# Designing a minibinder against a bacterial toxin

The target was a bacterial toxin.

Target sequence: MYKLSHLAVEDFTAIYEYTLLNFGVIQADKYTEHLESTLQLLSTSPLIGYECLEIASGIRRHDHQHHAIFYRKREQDILVIRILHQQMNHIKHFFEL

Starting binder sequence: EEEFDWYEARKHALKRVVKKLAADPSKKNLRRIKKIAKTFKRARRKYLGEDVDIDVDDDGLEGFDVEEFMKILFADDDDDQ

A model of the two together, with the target as the first chain:
């Protein structure tokens, strides 16, 4: 079971919109369906990601193709905090709105 | 924070893309909107078990009602206050 922060929901929406506009429906659906499967995997095996202490204690990172998924393991779920492009400055963008 | 609703998130992005394409309704952009209608129909079936009554099966723009699709896609925007 996983939940998304408000910012992570917007991150996903922007990813899907960008890929729809730039790569078409087939590629956009494929990429985001793989992302959906990855979030499900993280919810069942949250230790697959590695600790990302350069951002904050308790934050883990798992890379999915062109994006990094930042999440926190909680007692009964995971919280997806951000989904950021791998080429971004993650420290800067993780804390920005 | 909330349990993630894949259908609503996909629908939200589809709305934003359709608004952009419909602002310049060239033949190319109308074809892109039809492809979006096809994936929207697929998402409704996958996540909600519902069939959307729009004709997207042929390869051309013939028979595709862009205005009817947009009415369906944006039907709940009046509640988005």
């Amino acid at each position: 079971m996983y939940k998304l922060s408000h910012l992570a929901v917007e991150d996903f929406t922007a990813i899907y919109e960008y890929t729809l506009l730039n790569f078409g429906v087939i590629q956009a659906d494929k990429y985001t369906e793989h992302l959906e499967s990855t979030l499900q995997l993280l919810s069942t095996s949250p230790l697959i990601g590695y600790e990302c202490l350069e951002i904050a204690s308790g934050i883990r990172r798992h890379d999915h193709q062109h994006h990094a998924i930042f999440y926190r393991k909680r007692e009964q779920d995971i919280l997806v905090i951000r989904i950021l492009h791998q080429q971004m400055n993650h420290i800067k963008h993780f804390f920005e709105l | 924070e909330e349990e993630f609703d894949w259908y609503e998130a996909r629908k939200h992005a589809l709305k934003r893309v359709v608004k952009k394409l419909a602002a310049d309704p060239s033949k190319k952009n109308l074809r892109r909107i039809k492809k979006i209608a096809k994936t929207f129909k697929r998402a409704r079936r996958k996540y909600l078990g519902e069939d959307v009554d729009i004709d997207v099966d042929d390869d051309g723009l013939e028979g595709f009602d862009v205005e009817e699709f947009m009415k369906i896609l944006f039907a709940d925007d009046d509640d988005d206050q």

All structures and shifts in binding described here were computed from modelled interfaces, not measured.

## Along the binder's two helices

The first candidate changed L to I at binder position 14, and predicted affinity held steady. In the first helix, L14 had rested against target Y16 and L20, whereas isoleucine reached only Y16. The contact with L20 from this position appeared dispensable. The starting sequence remained the working design.

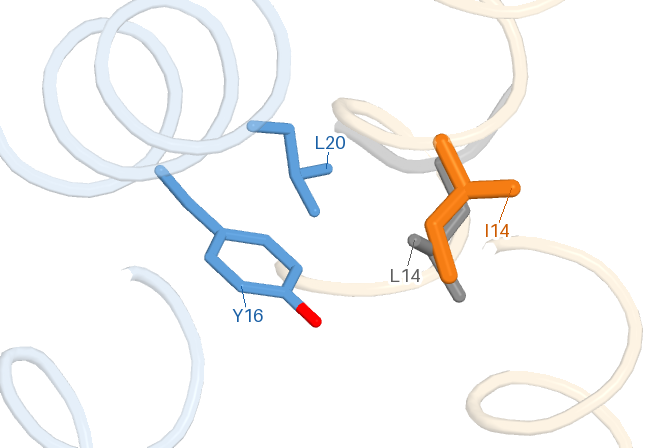
L to I at position 14, with the old side chain in gray, the new one in orange, and target Y16 and L20 in blue. Here and below, any dashes link polar atoms that lie close in one sampled model; some don't hold up in repeat predictions, and the text doesn't count them.

Judged against the working design, Y to F at position 47 weakened predicted binding. This second-helix tyrosine had made a hydrogen bond to target E36. Phenylalanine, lacking the hydroxyl, found no lasting contact, and a backbone hydrogen bond between binder E2 and target L4 also disappeared. Either loss may have contributed in this setting, and the change was dropped.

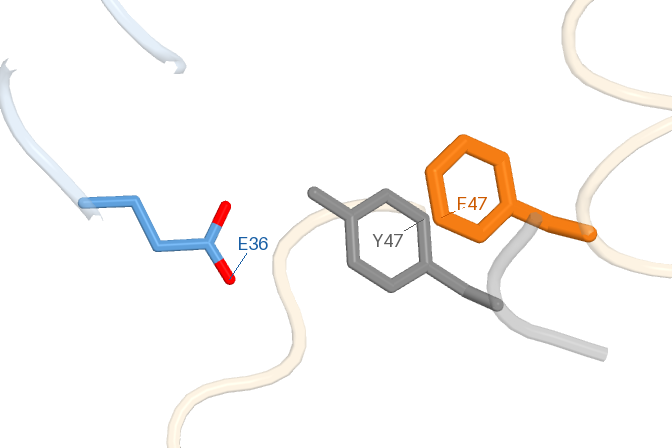
Y to F at position 47, beside target E36.

Changing R to P at position 42 pushed modelled binding downward. The salt bridge from R42 to target E33 vanished, and proline made no stable contact in its place. Proline tends to distort a helix, which may explain why contacts also rearranged along the binder's other helix. Arginine stayed.

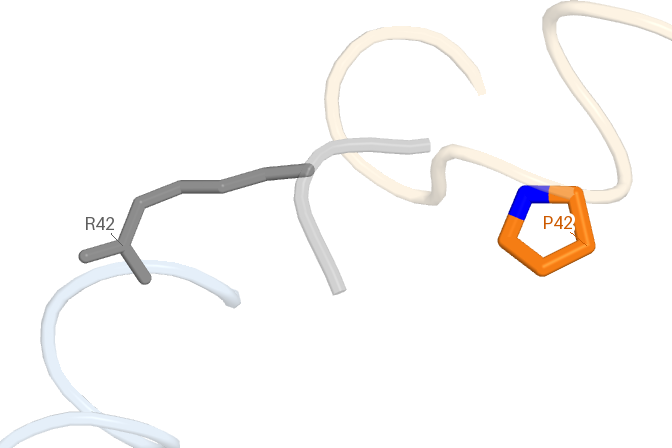
R to P at position 42, with the old binder laid onto the new pose.

## The binder's N-terminal end and the surface around target F12

For W to L at position 6, predicted affinity improved over the working design. Early in the first helix, W6 had touched target Y2, F12, E36 and L39. Leucine kept these neighbours and added target L4 and L35, while the hydrogen bond to Y2 now came from the backbone. The smaller side chain probably settled more easily into this largely hydrophobic patch.

The nearby loop adjusted too: binder E3 took over from E1 against target R74 and L79, and binder E2 lost its backbone bond to target L4. This candidate became the working design.

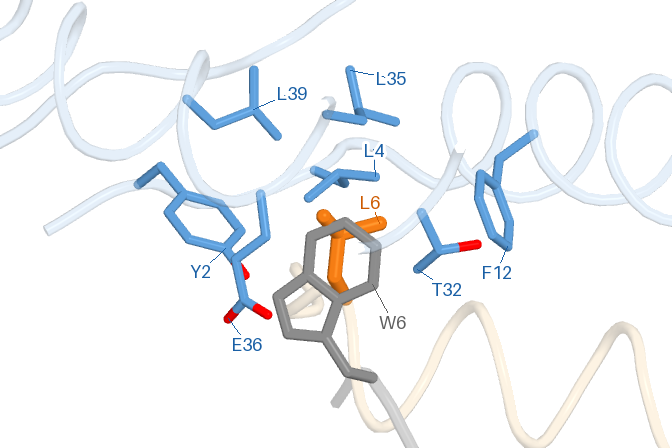
W to L at position 6, among target Y2, L4, F12, T32, L35, E36 and L39.

The candidate with A to M at position 9 was expected to bind far more weakly than the working design. A9 had sat against target V9 and F12. Methionine lay against target F12, T13 and Y16, the whole binder shifted, and binder F4 lost its backbone hydrogen bond to target L4. There was apparently too little room for a long side chain, and alanine was kept.

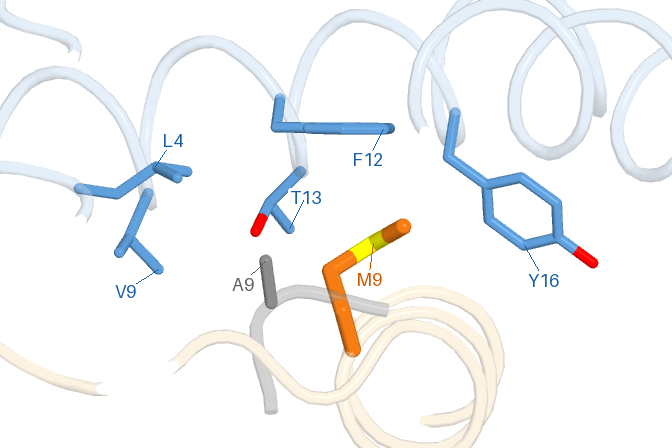
A to M at position 9, near target L4, V9, F12, T13 and Y16.

With F to Y at position 4, computed binding came out about equal to that of the working design. Both loop residues made the backbone hydrogen bond to target L4 and lay along L4, S5, H6 and V9. The added hydroxyl found no new partner, and F4 stayed.

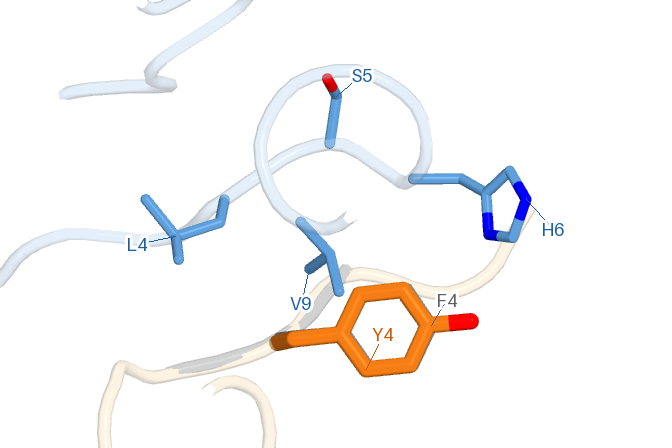
F to Y at position 4, alongside target L4, S5, H6 and V9.

When the binder carried R to F at position 10, its predicted affinity rose. R10, in the first helix, had leaned on target Y16 and formed a salt bridge with target D29. Phenylalanine gave up that bridge and nestled among target F12, Y16 and T32, suggesting that this aromatic surface suited a ring better than a charge.

Elsewhere, binder A13 reached target F12 and binder K46 paired with target E36, although binder L6 lost its hydrogen bond to target Y2 and its packing with L4 and L35. The change joined L6 in the working design.

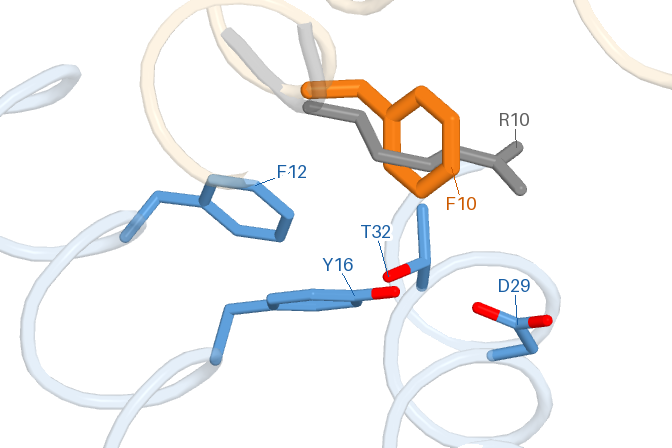
R to F at position 10, among target F12, Y16, D29 and T32.

## Facing the target helix from E10 to L21

Compared with that working design, L to Y at position 21 reduced predicted binding. The binder's leucine had only grazed target L21. Tyrosine pressed against target L20 and L21, but binder R32 lost its hydrogen bond to the backbone of target L21. The larger ring may have displaced something worth more than it added, and it was not kept.

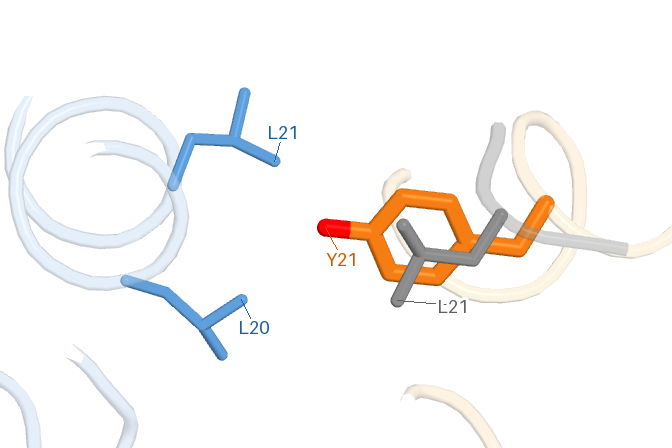
L to Y at binder position 21, beside target L20 and L21.

Changing K to Y at position 20 left modelled binding essentially where it was. A salt bridge with target E17 gave way to packing against target L21. This looked like an even trade, and K20 remained.

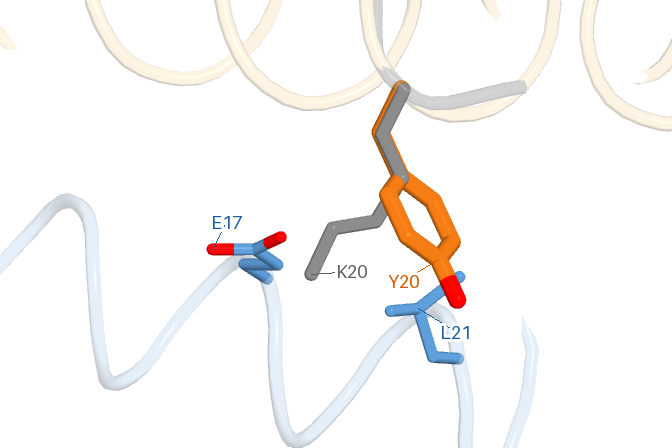
K to Y at position 20, near target E17 and L21.

For A to T at position 13, predicted affinity fell below that of the working design. Alanine had fitted against target F12, T13 and Y16. Threonine added a hydrogen bond to target T13 but lost F12, and binder V17 came away from target L20. Its branched side chain probably crowded the closely paired helices, so even a new hydrogen bond did not compensate. Alanine stayed.

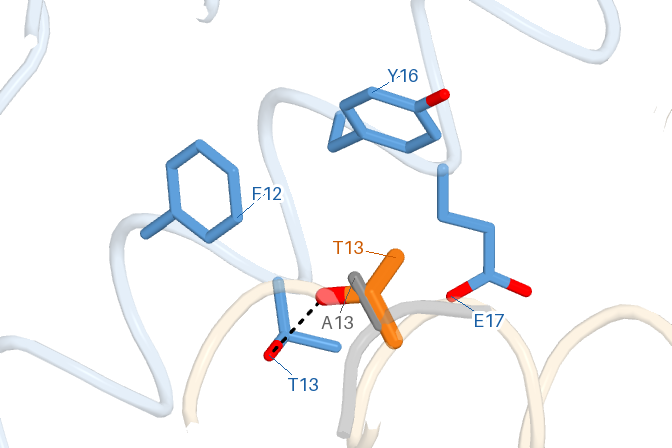
A to T at binder position 13, facing target F12, T13, Y16 and E17.

The candidate with R to Y at position 16 was expected to bind on par with the working design. Tyrosine kept arginine's contact with target T13, lost its salt bridge to target E10 and gained packing against target E17. The gain may have offset the loss, and the change was not adopted.

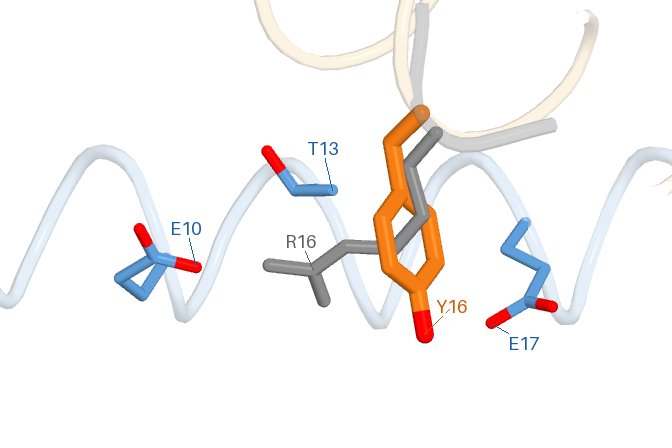
R to Y at binder position 16, near target E10, T13 and E17.

## The binder's aromatic residues near target Y16 and V9

With F to Y at position 10, computed binding came out about level with the working design. The ring still met target Y16 and T32, exchanging its contact with target F12 for a hydrogen bond to target D29. Either aromatic residue seemed to serve, and F10 was retained.

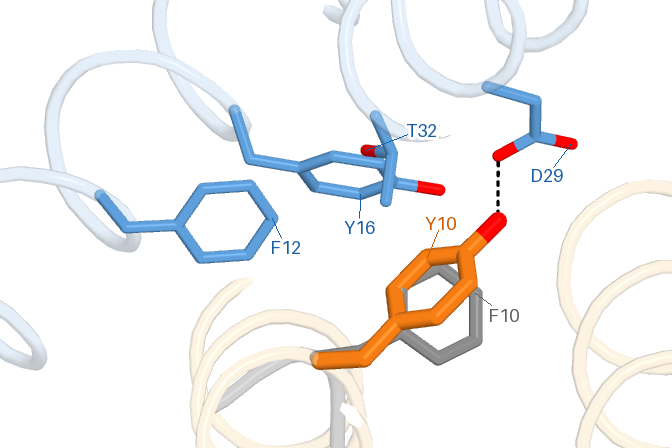
F to Y at position 10, among target F12, Y16, D29 and T32.

When F to Y at position 4 was tried again, now alongside binder F10, predicted affinity held steady. The backbone bond to target L4 and the packing along S5, H6 and V9 all persisted. The working design kept F4.

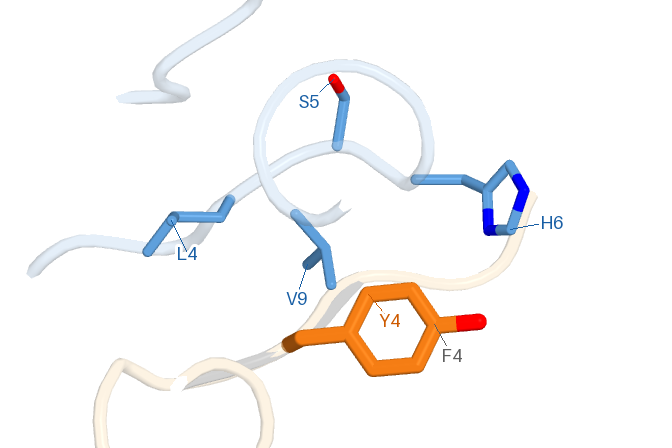
F to Y at position 4, next to target L4, S5, H6 and V9.

## The second helix and target E36

Judged against the working design, K to R at position 28 made no appreciable difference to predicted binding. Neither side chain engaged the target consistently from this part of the second helix, and lysine stayed.

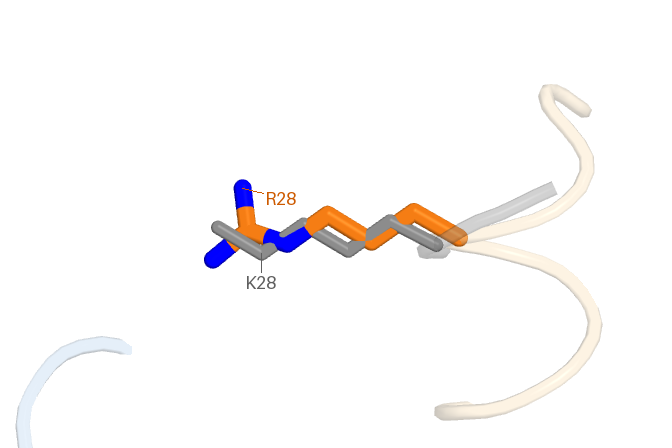
K to R at position 28 of the binder.

Changing Y to N at position 47 moved modelled binding neither up nor down. Asparagine lost tyrosine's hydrogen bond and packing with target E36, and binder F10 left target F12. Meanwhile, binder L6 regained its backbone bond to target Y2 and touched target T32 and L35, which may have compensated. Y47 was kept.

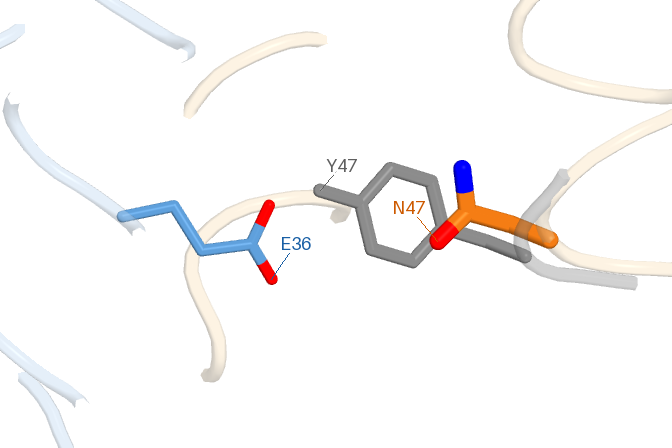
Y to N at position 47, beside target E36.

For Y to H at position 47, predicted affinity matched that of the working design. Histidine only brushed target E36, binder K46 lost its salt bridge there, and binder L6 and F10 adjusted as they had with asparagine. Bonding to E36 thus seemed optional here, so a missing hydroxyl may not fully explain the earlier phenylalanine result, obtained on the starting sequence. Tyrosine again stayed.

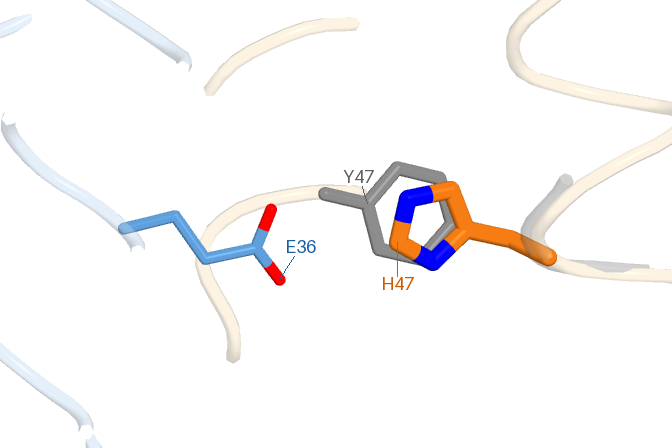
Y to H at position 47, beside target E36.

The candidate with K to R at position 46 was predicted to bind about as well as the working design. Arginine preserved the positive charge and the salt bridge to target E36, although binder R42 lost its own bridge to target D29. The change was not carried forward.

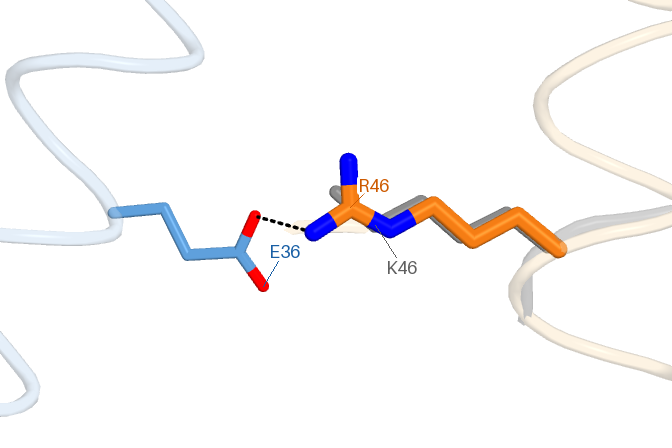
K to R at position 46, near target E36.

With K to N at position 46, computed binding came out about the same. The short, neutral side chain gave up the bridge to target E36, while binder L6 gained contacts with target Y2, T32 and L35, and binder F10 left target F12. The bridge appeared replaceable, but K46 remained.

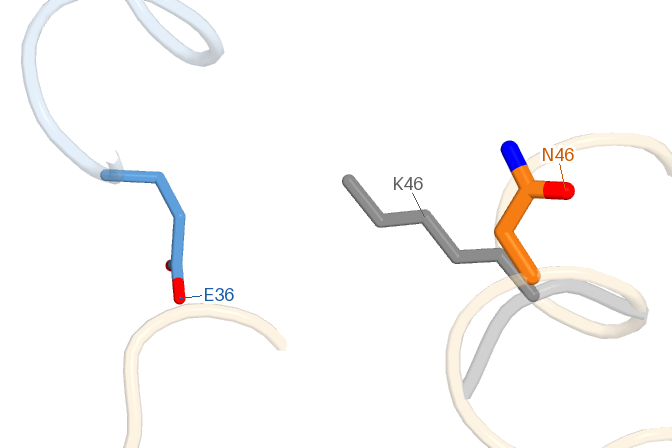
K to N at position 46, near target E36.

## The first helix beside target L20

When the binder carried V to K at position 17, its predicted affinity fell sharply. Valine had sat against target E17 and L20. Lysine kept only L20 and formed no salt bridge with E17, while binder R32 lost its hydrogen bond to the backbone of target L21. A long, charged side chain was probably a poor substitute for compact nonpolar packing, and valine was kept.

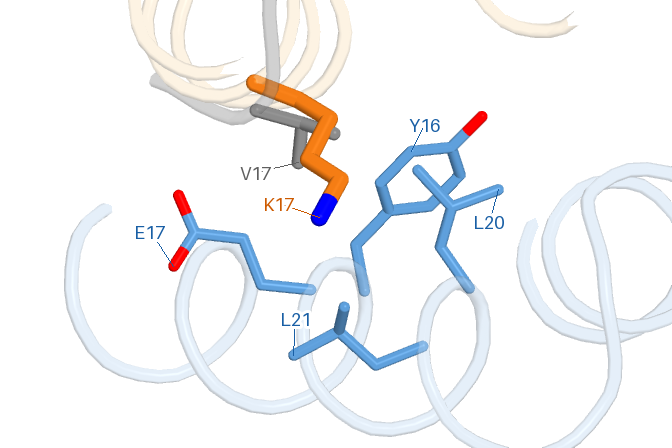
V to K at position 17, facing target Y16, E17, L20 and L21.

## The whole interface

The best design overall combined W to L at position 6 with R to F at position 10, and it was predicted to bind far better than the start, with a confidently modelled interface.

Final binder sequence: EEEFDLYEAFKHALKRVVKKLAADPSKKNLRRIKKIAKTFKRARRKYLGEDVDIDVDDDGLEGFDVEEFMKILFADDDDDQ

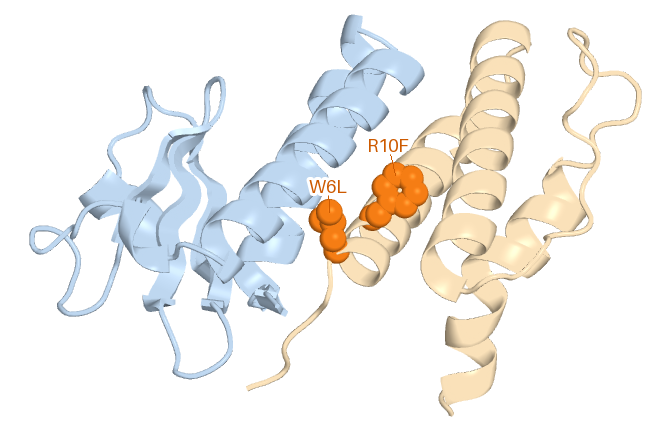
The final complex, with the target in pale blue, the binder in pale orange and the side chains changed from the start as orange spheres.

The predictions favored a first helix with a closely fitting nonpolar face. That meant leucine rather than tryptophan at position 6 beside target Y2, an aromatic ring at 10 against target Y16 and T32, small alanines at 9 and 13 over target F12, and a compact valine at 17 against target L20. In the preceding loop, either F or Y at position 4 maintained the backbone bond to target L4.

The surrounding salt bridges from binder positions 16, 20 and 46 could each be given up at little predicted cost. Position 47 accepted the polar residues Y, N and H, though F fared worse on the starting sequence. The predictions argued against extra bulk at binder positions 9, 13 and 21, lysine at 17, and proline at 42, with the largest penalties at 9 and 17.